# Designing a Minibinder Against a SEC-C Domain-Containing Protein

The target was a SEC-C domain-containing protein from the FCB group.

Target sequence: MSVHASLTDAAADFCQSQHFMLLKTEIKQNAESLLAHWAQTAGGDPTALTVRDAMHGVARLDVPLSQRRQFPHLLTAFLEYLPSTGRFPHADSWLTVVEGTRSAYEAGFREDGSVRGTTVRKPVAGVGRNDPCPCGSGRKFKKCCGKG

Starting binder: NNKVSKKDAREFLEEYWRAGVGDVEEMKRELDKRFKGYDKENMFEMVMKVILEMLAEESADDLRRMGRDVLKIRNEYLRKKRERQ

Structure prediction before any mutation:
């Protein structure tokens, strides 16, 4: 079983947890979908690079800026939750990567909500099956615009 | 019995908050002192339940920090418990 499928299941449980209830309401918006997207983009064997790249994938989603800007707080809470499950021995290393990435992530947004230093455009030919759909739904390309 | 009451948890949390929220190690020391001899899992559950009730009454960054500290302490407790198994 891939780690990202297990993380997606854990994200659903997290959204019913005390860790989640502690968050401000604006951070909770769309939480399970954003976490699932991150997990799928980070892959079946997450590394420091893919954990960080998956965060930037969330930054490029066509969802409200407030959700994208606050995503590191949501992800931090999720990764702090994971040890309570006993099933994710690498969560502390992922948390360290997220914490080290937060400032650059937050600094990357312009006032109009676009992302600095990253191409906002994703060519159809370059979009992976598990990448966020360019339509802004927050779903995988293969399950949204990439069907069929 | 060795279960933490909602009243005792709330009194502790209000006193800790009023005295000035410390770091996670101070929260751990104060919980260990106040609830010595109590069921640890019950204590964490009741303290978190009351923090969430207090947050519903008044949103405060100090309460959220207290909650995050309690959850960190609980996670470390659970980790050590699993290692002993």
């Amino acid at each position: 079983m891939s780690v990202h499928a297990s993380l997606t299941d854990a994200a659903a449980d997290f959204c019913q947890s005390q860790h989640f209830m502690l968050l401000k309401t604006e951070i909770k918006q769309n939480a399970e979908s954003l976490l699932a997207h991150w997990a799928q983009t980070a892959g079946g064997d997450p590394t420091a690079l893919t954990v960080r790249d998956a965060m930037h994938g969330v930054a490029r989603l066509d969802v409200p800026l407030s959700q994208r800007r606050q995503f590191p707080h949501l992800l931090t809470a999720f990764l702090e939750y994971l040890p309570s499950t006993g099933r994710f021995p690498h969560a502390d290393s992922w948390l360290t990567v997220v914490e080290g990435t937060r400032s650059a992530y937050e600094a990357g947004f312009r006032e109009d909500g676009s992302v600095r230093g990253t191409t906002v455009r994703k060519p159809v030919a370059g979009v992976g099956r598990n990448d966020p759909c360019p339509c802004g739904s927050g779903r995988k390309f293969k399950k949204c615009c990439g069907k069929g | 019995n060795n279960k933490v009451s909602k009243k005792d948890a709330r009194e502790f949390l209000e006193e800790y908050w009023r005295a000035g929220v410390g770091d996670v190690e101070e929260m751990k020391r104060e919980l260990d002192k106040r609830f010595k001899g109590y069921d640890k899992e019950n204590m964490f559950e009741m303290v978190m339940k009351v923090i969430l009730e207090m947050l519903a009454e008044e949103s405060a960054d100090d309460l959220r920090r207290m909650g995050r500290d309690v959850l960190k302490i609980r996670n470390e407790y659970l980790r050590k418990k699993r290692e002993r198994q």

All structures and binding effects described here came from computational prediction, not laboratory measurement.

## 1. L52→Y

With L52→Y in place, the binder was predicted to fall far short of the baseline, initially the starting design. In binder helix 3, leucine had packed against target Q18, M21 and L22. Tyrosine kept those contacts and added a hydrogen bond to the Q18 backbone. Perhaps that bond could not repay the cost of fitting a polar hydroxyl into a largely nonpolar patch.

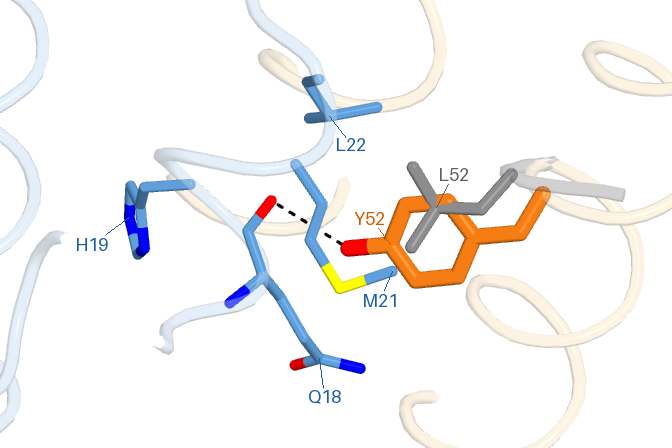
Binder L52→Y beside target Q18, H19, M21 and L22, with the old side chain gray, the new one orange and target residues blue. These views use one predicted model apiece and draw its polar contacts as dashes; the text goes by what most predictions agree on, which may be fewer bonds.

## 2. R64→A

For the R64→A mutant, expected binding was far weaker than the baseline's. From helix 4, arginine had hydrogen-bonded to the backbone of target L22 and lain against target K24. Alanine is too short for either role, and the mutant could not be placed reliably on the target, suggesting that arginine was an anchor.

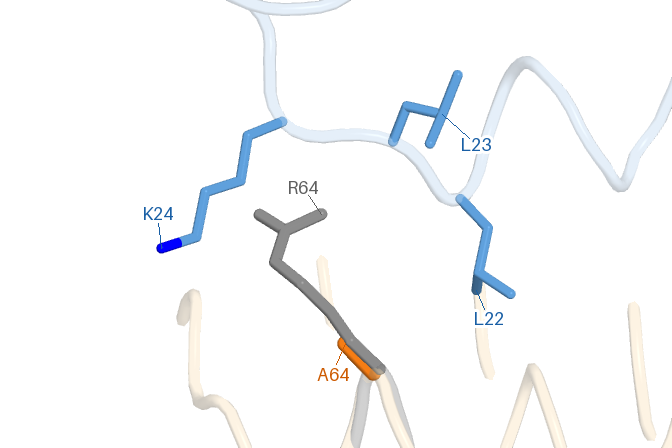
Binder R64→A, superimposed on the baseline's pose, near target L22, L23 and K24.

## 3. K72→E

Where K72→E was made, predicted affinity slipped. The helix 4 lysine had only grazed target E80. Glutamate made no lasting contact, and binder R74 lost its hydrogen bond to target Q18. Placing a negative charge near E80 was plausibly unfavorable.

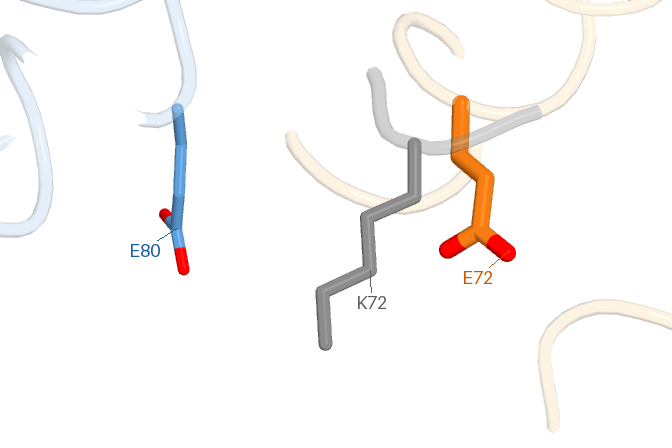
Binder K72→E near target E80.

## 4. K40→Q

With K40→Q in place, the binder outperformed the baseline in the prediction. Neither lysine nor glutamine at this helix 3 position engaged the target consistently, so the contacts did not explain the gain. This mutant became the baseline.

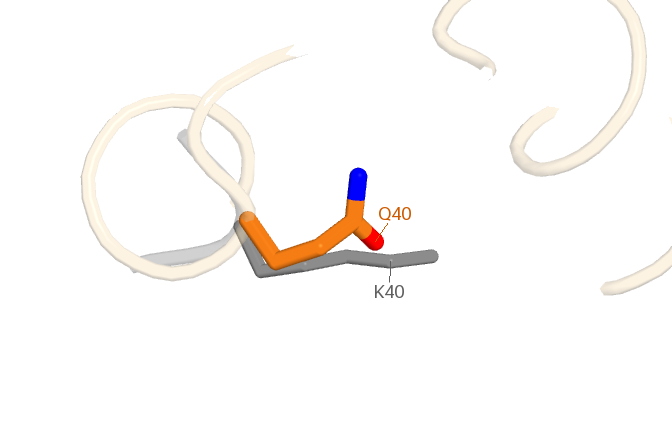
Binder K40→Q, with no target residue close enough to show.

## 5. D61→W

For the D61→W mutant, modelled binding was weaker than the baseline's. The helix 4 aspartate had formed a salt bridge with target K24, whereas the bulky, uncharged tryptophan found no stable partner. Losing the charge pair was the likely cost.

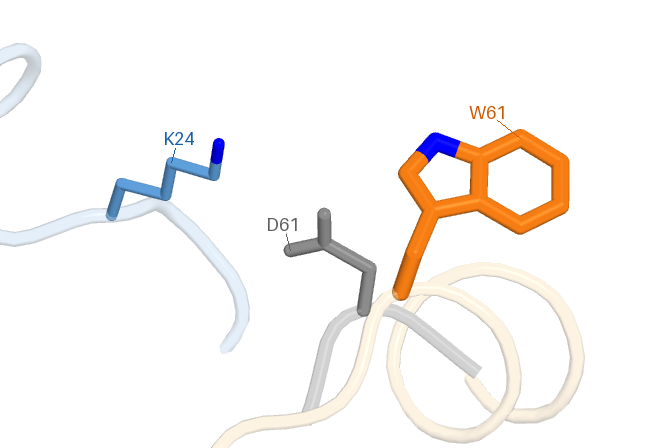
Binder D61→W near target K24.

## 6. L52→A

Where L52→A was made, computed affinity dropped. Leucine had reached target Q18, M21 and L22, but alanine's methyl group met only M21. The smaller side chain probably left this patch underfilled.

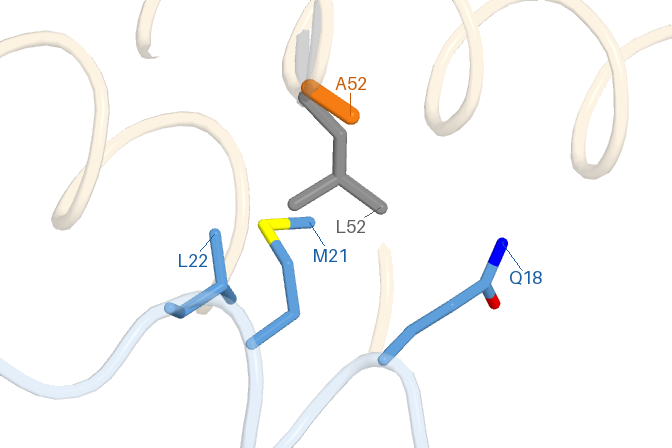
Binder L52→A beside target Q18, M21 and L22.

## 7. E45→P

With E45→P in place, the binder was predicted to do much worse than the baseline. Glutamate had only brushed target Q18, yet the mutant had no dependable binding position. Proline lacks a backbone amide hydrogen and may have distorted helix 3, which carries binder M48 and L52.

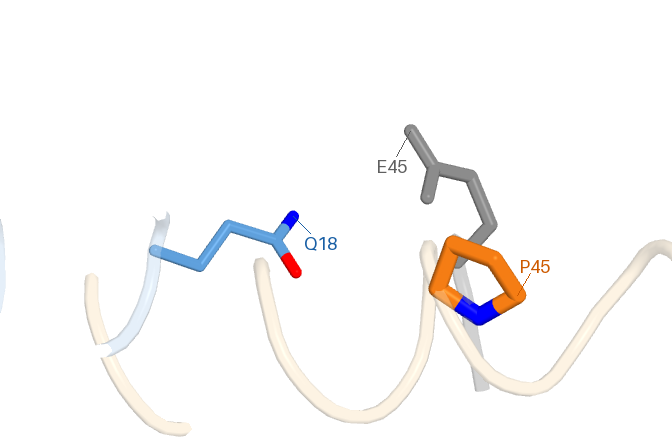
Binder E45→P, overlaid on the baseline's pose, near target Q18.

## 8. L52→F

For the L52→F mutant, expected binding was on par with the baseline's, and leucine was retained. Phenylalanine likewise rested against target Q18, M21 and L22. Since an aromatic ring was tolerated, tyrosine's earlier penalty probably arose from its hydroxyl.

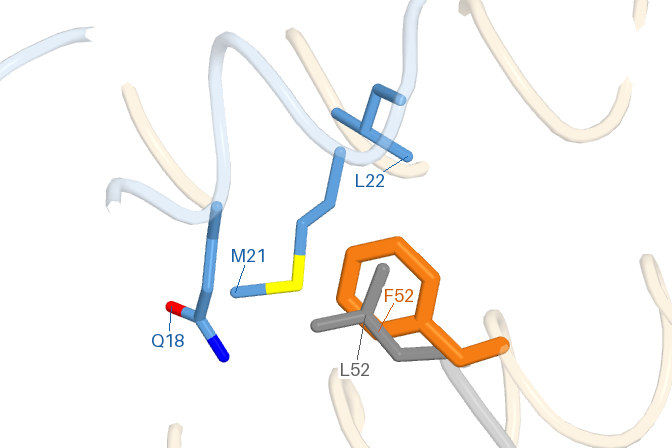
Binder L52→F beside target Q18, M21 and L22.

## 9. L71→I

Where L71→I was made, predicted affinity was roughly preserved, and the baseline stood. In helix 4, leucine had touched target Q18 and H19, while isoleucine touched only H19. Binder M48 lost contact with target L22, and binder R74 lost its hydrogen bond to Q18, but binder N75 gained packing against target P83. These shifts may have offset one another.

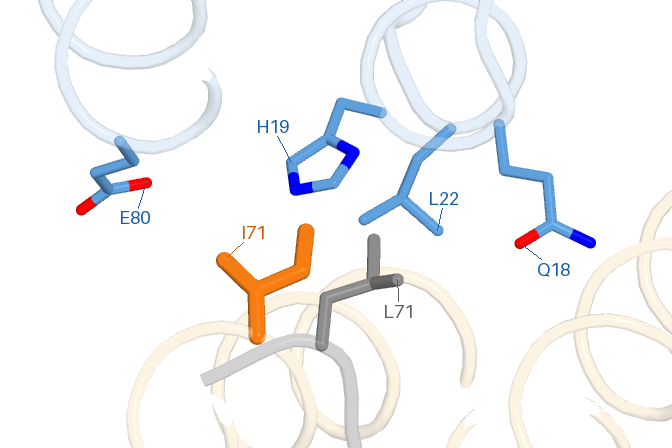
Binder L71→I with target Q18, H19, L22 and E80.

## 10. M48→L

With M48→L in place, the binder substantially underperformed the baseline in the prediction. The helix 3 methionine had spanned target Q18 and L22. Leucine reached only Q18, although binder L71 picked up contact with L22. Methionine's long, flexible chain may have fitted better than a branched one. The previous mutant had lost the same L22 contact without penalty, so that loss alone seemed an incomplete explanation.

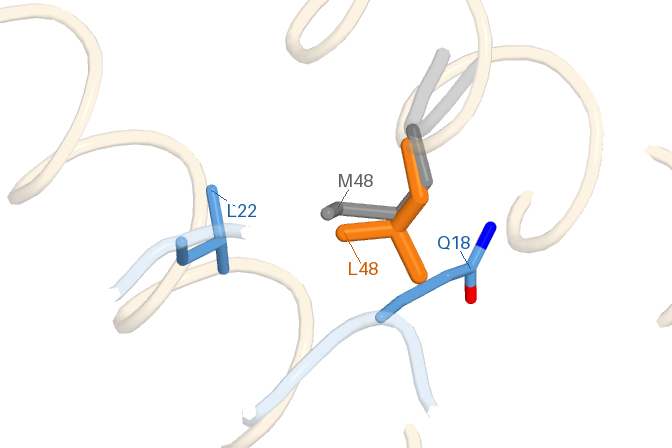
Binder M48→L beside target Q18 and L22.

## 11. S59→G

For the S59→G mutant, modelled binding was stronger than the baseline's. Neither residue made sustained contact with the target from this loop between helices 3 and 4. Glycine allows backbone angles that serine disfavors and may have eased the turn, though the contacts offered no explanation. The change joined K40→Q in the new baseline.

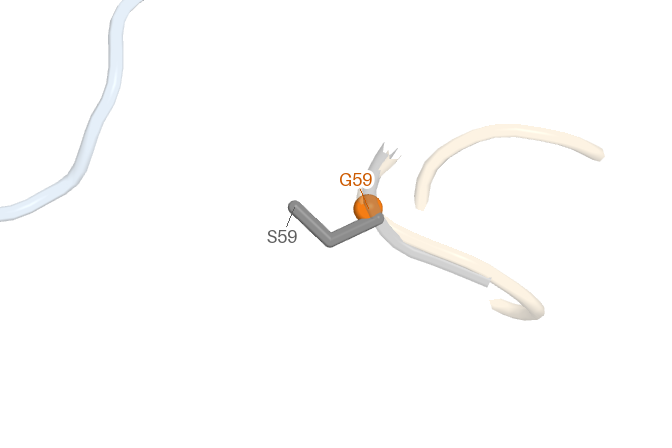
Binder S59→G, with no target residue near enough to draw.

## 12. V24→A

Where V24→A was made, computed affinity held about level, and the change was not adopted. This helix 2 position had no regular target contact with either side chain, consistent with the lack of effect.

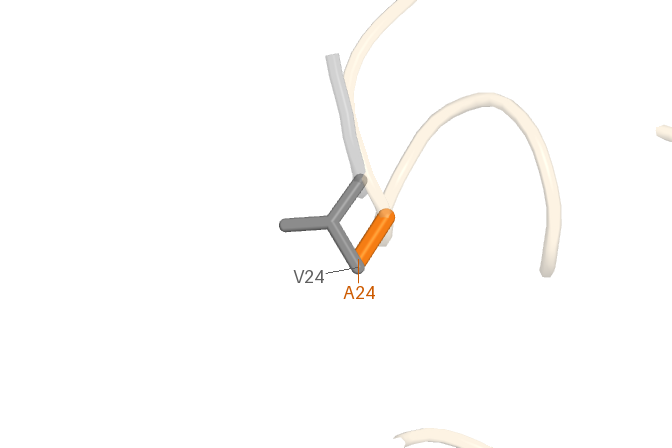
Binder V24→A, with no target residue within drawing range.

## 13. D69→L

With D69→L in place, the binder was predicted to trail the baseline. Although in helix 4, neither aspartate nor leucine engaged the target steadily, leaving the decline unexplained by contacts. Replacing a charge with a hydrophobic group may have affected the binder itself.

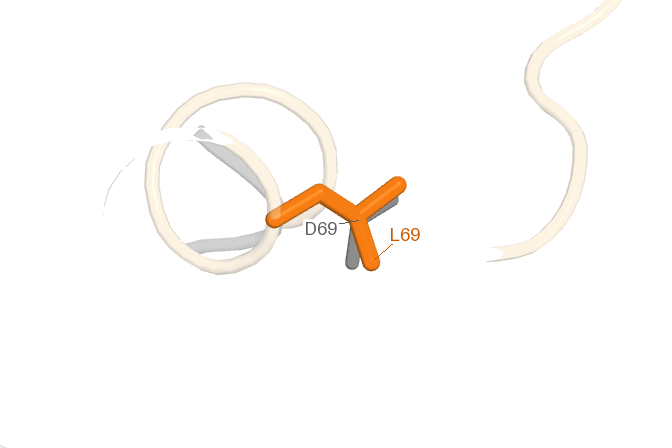
Binder D69→L, with no target residue close enough to show.

## 14. M27→L

For the M27→L mutant, expected binding was weaker than the baseline's. This helix 2 position had no persistent target contact before or after. Altered packing within the binder was a possible but unconfirmed cause.

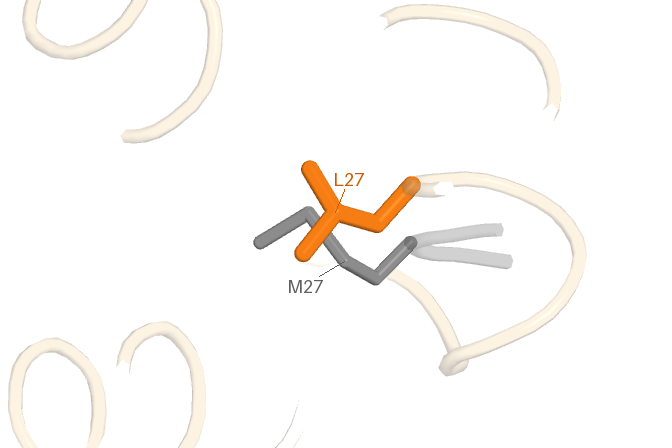
Binder M27→L, with no target residue near enough to draw.

## 15. L78→R

Where L78→R was made, predicted affinity declined. The helix 4 leucine had lightly touched target S84. Arginine did not keep that contact, and binder R82 lost its hydrogen bond to the backbone of target P83. A positive charge one turn from R82 may have unsettled it.

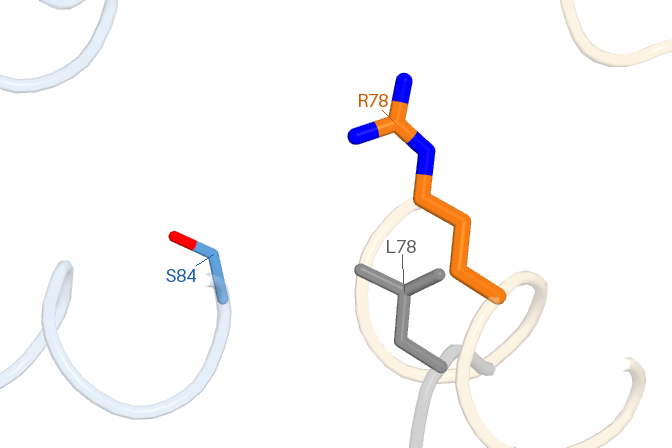
Binder L78→R near target S84.

## 16. R74→Q

With R74→Q in place, the binder underperformed the baseline in the prediction. The helix 4 arginine had hydrogen-bonded to target Q18, while glutamine formed no lasting contact, probably because it was shorter. That bond had also disappeared in the tolerated L71→I mutant, so losing arginine's charge may have mattered too.

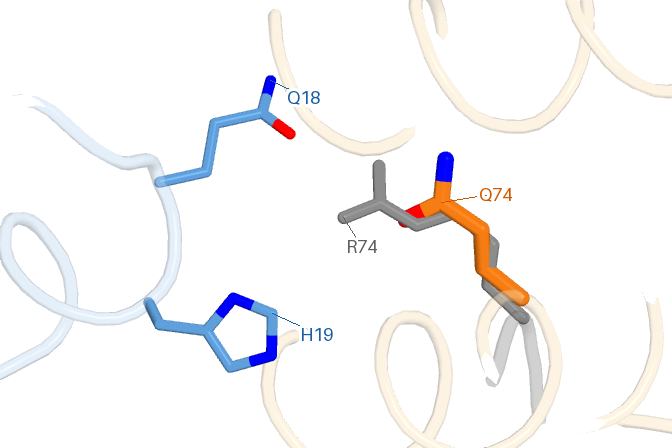
Binder R74→Q near target Q18 and H19.

## The final design

The best design carried K40→Q/S59→G and was predicted to bind far better than the start, with a confidently modelled interface.

Final binder: NNKVSKKDAREFLEEYWRAGVGDVEEMKRELDKRFKGYDQENMFEMVMKVILEMLAEEGADDLRRMGRDVLKIRNEYLRKKRERQ

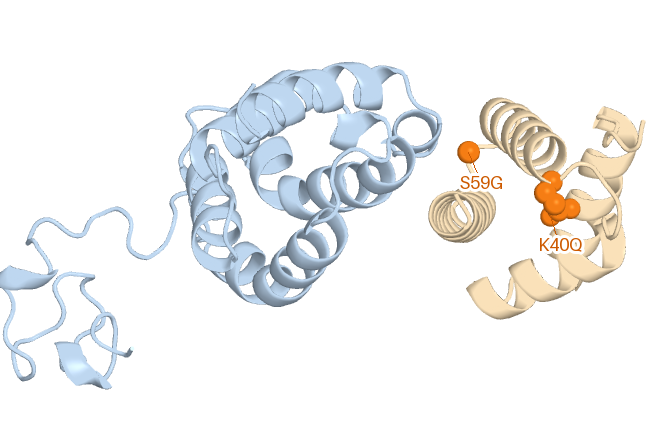
The final complex, with the target pale blue, the binder pale orange and side chains differing from the start as orange spheres.

## What the predictions favored

Both gains came from positions without steady target contact, while no change at the interface improved predicted binding.

On binder helix 3, the predictions favored substantial nonpolar side chains over target Q18, M21 and L22: methionine at 48, and leucine or phenylalanine at 52. Binder L55 also met L22 in the final model.

On binder helix 4, they favored D61 paired with target K24, R64 reaching the target L22 backbone, and R74 beside target Q18. Leucine or isoleucine at 71 suited target H19. Binder R68 formed a salt bridge with target E80, N75 hydrogen-bonded to the E80 backbone, and R82 to the backbone of target P83 and S84, though these positions were never varied.

The predictions argued against alanine or tyrosine at binder position 52, leucine at 48, proline at 45, glutamate at 72, arginine at 78, and stripping the charged side chains from 61, 64 or 74. Away from the target, they disfavored leucine at 27 and 69 and favored glutamine at 40 and glycine at 59.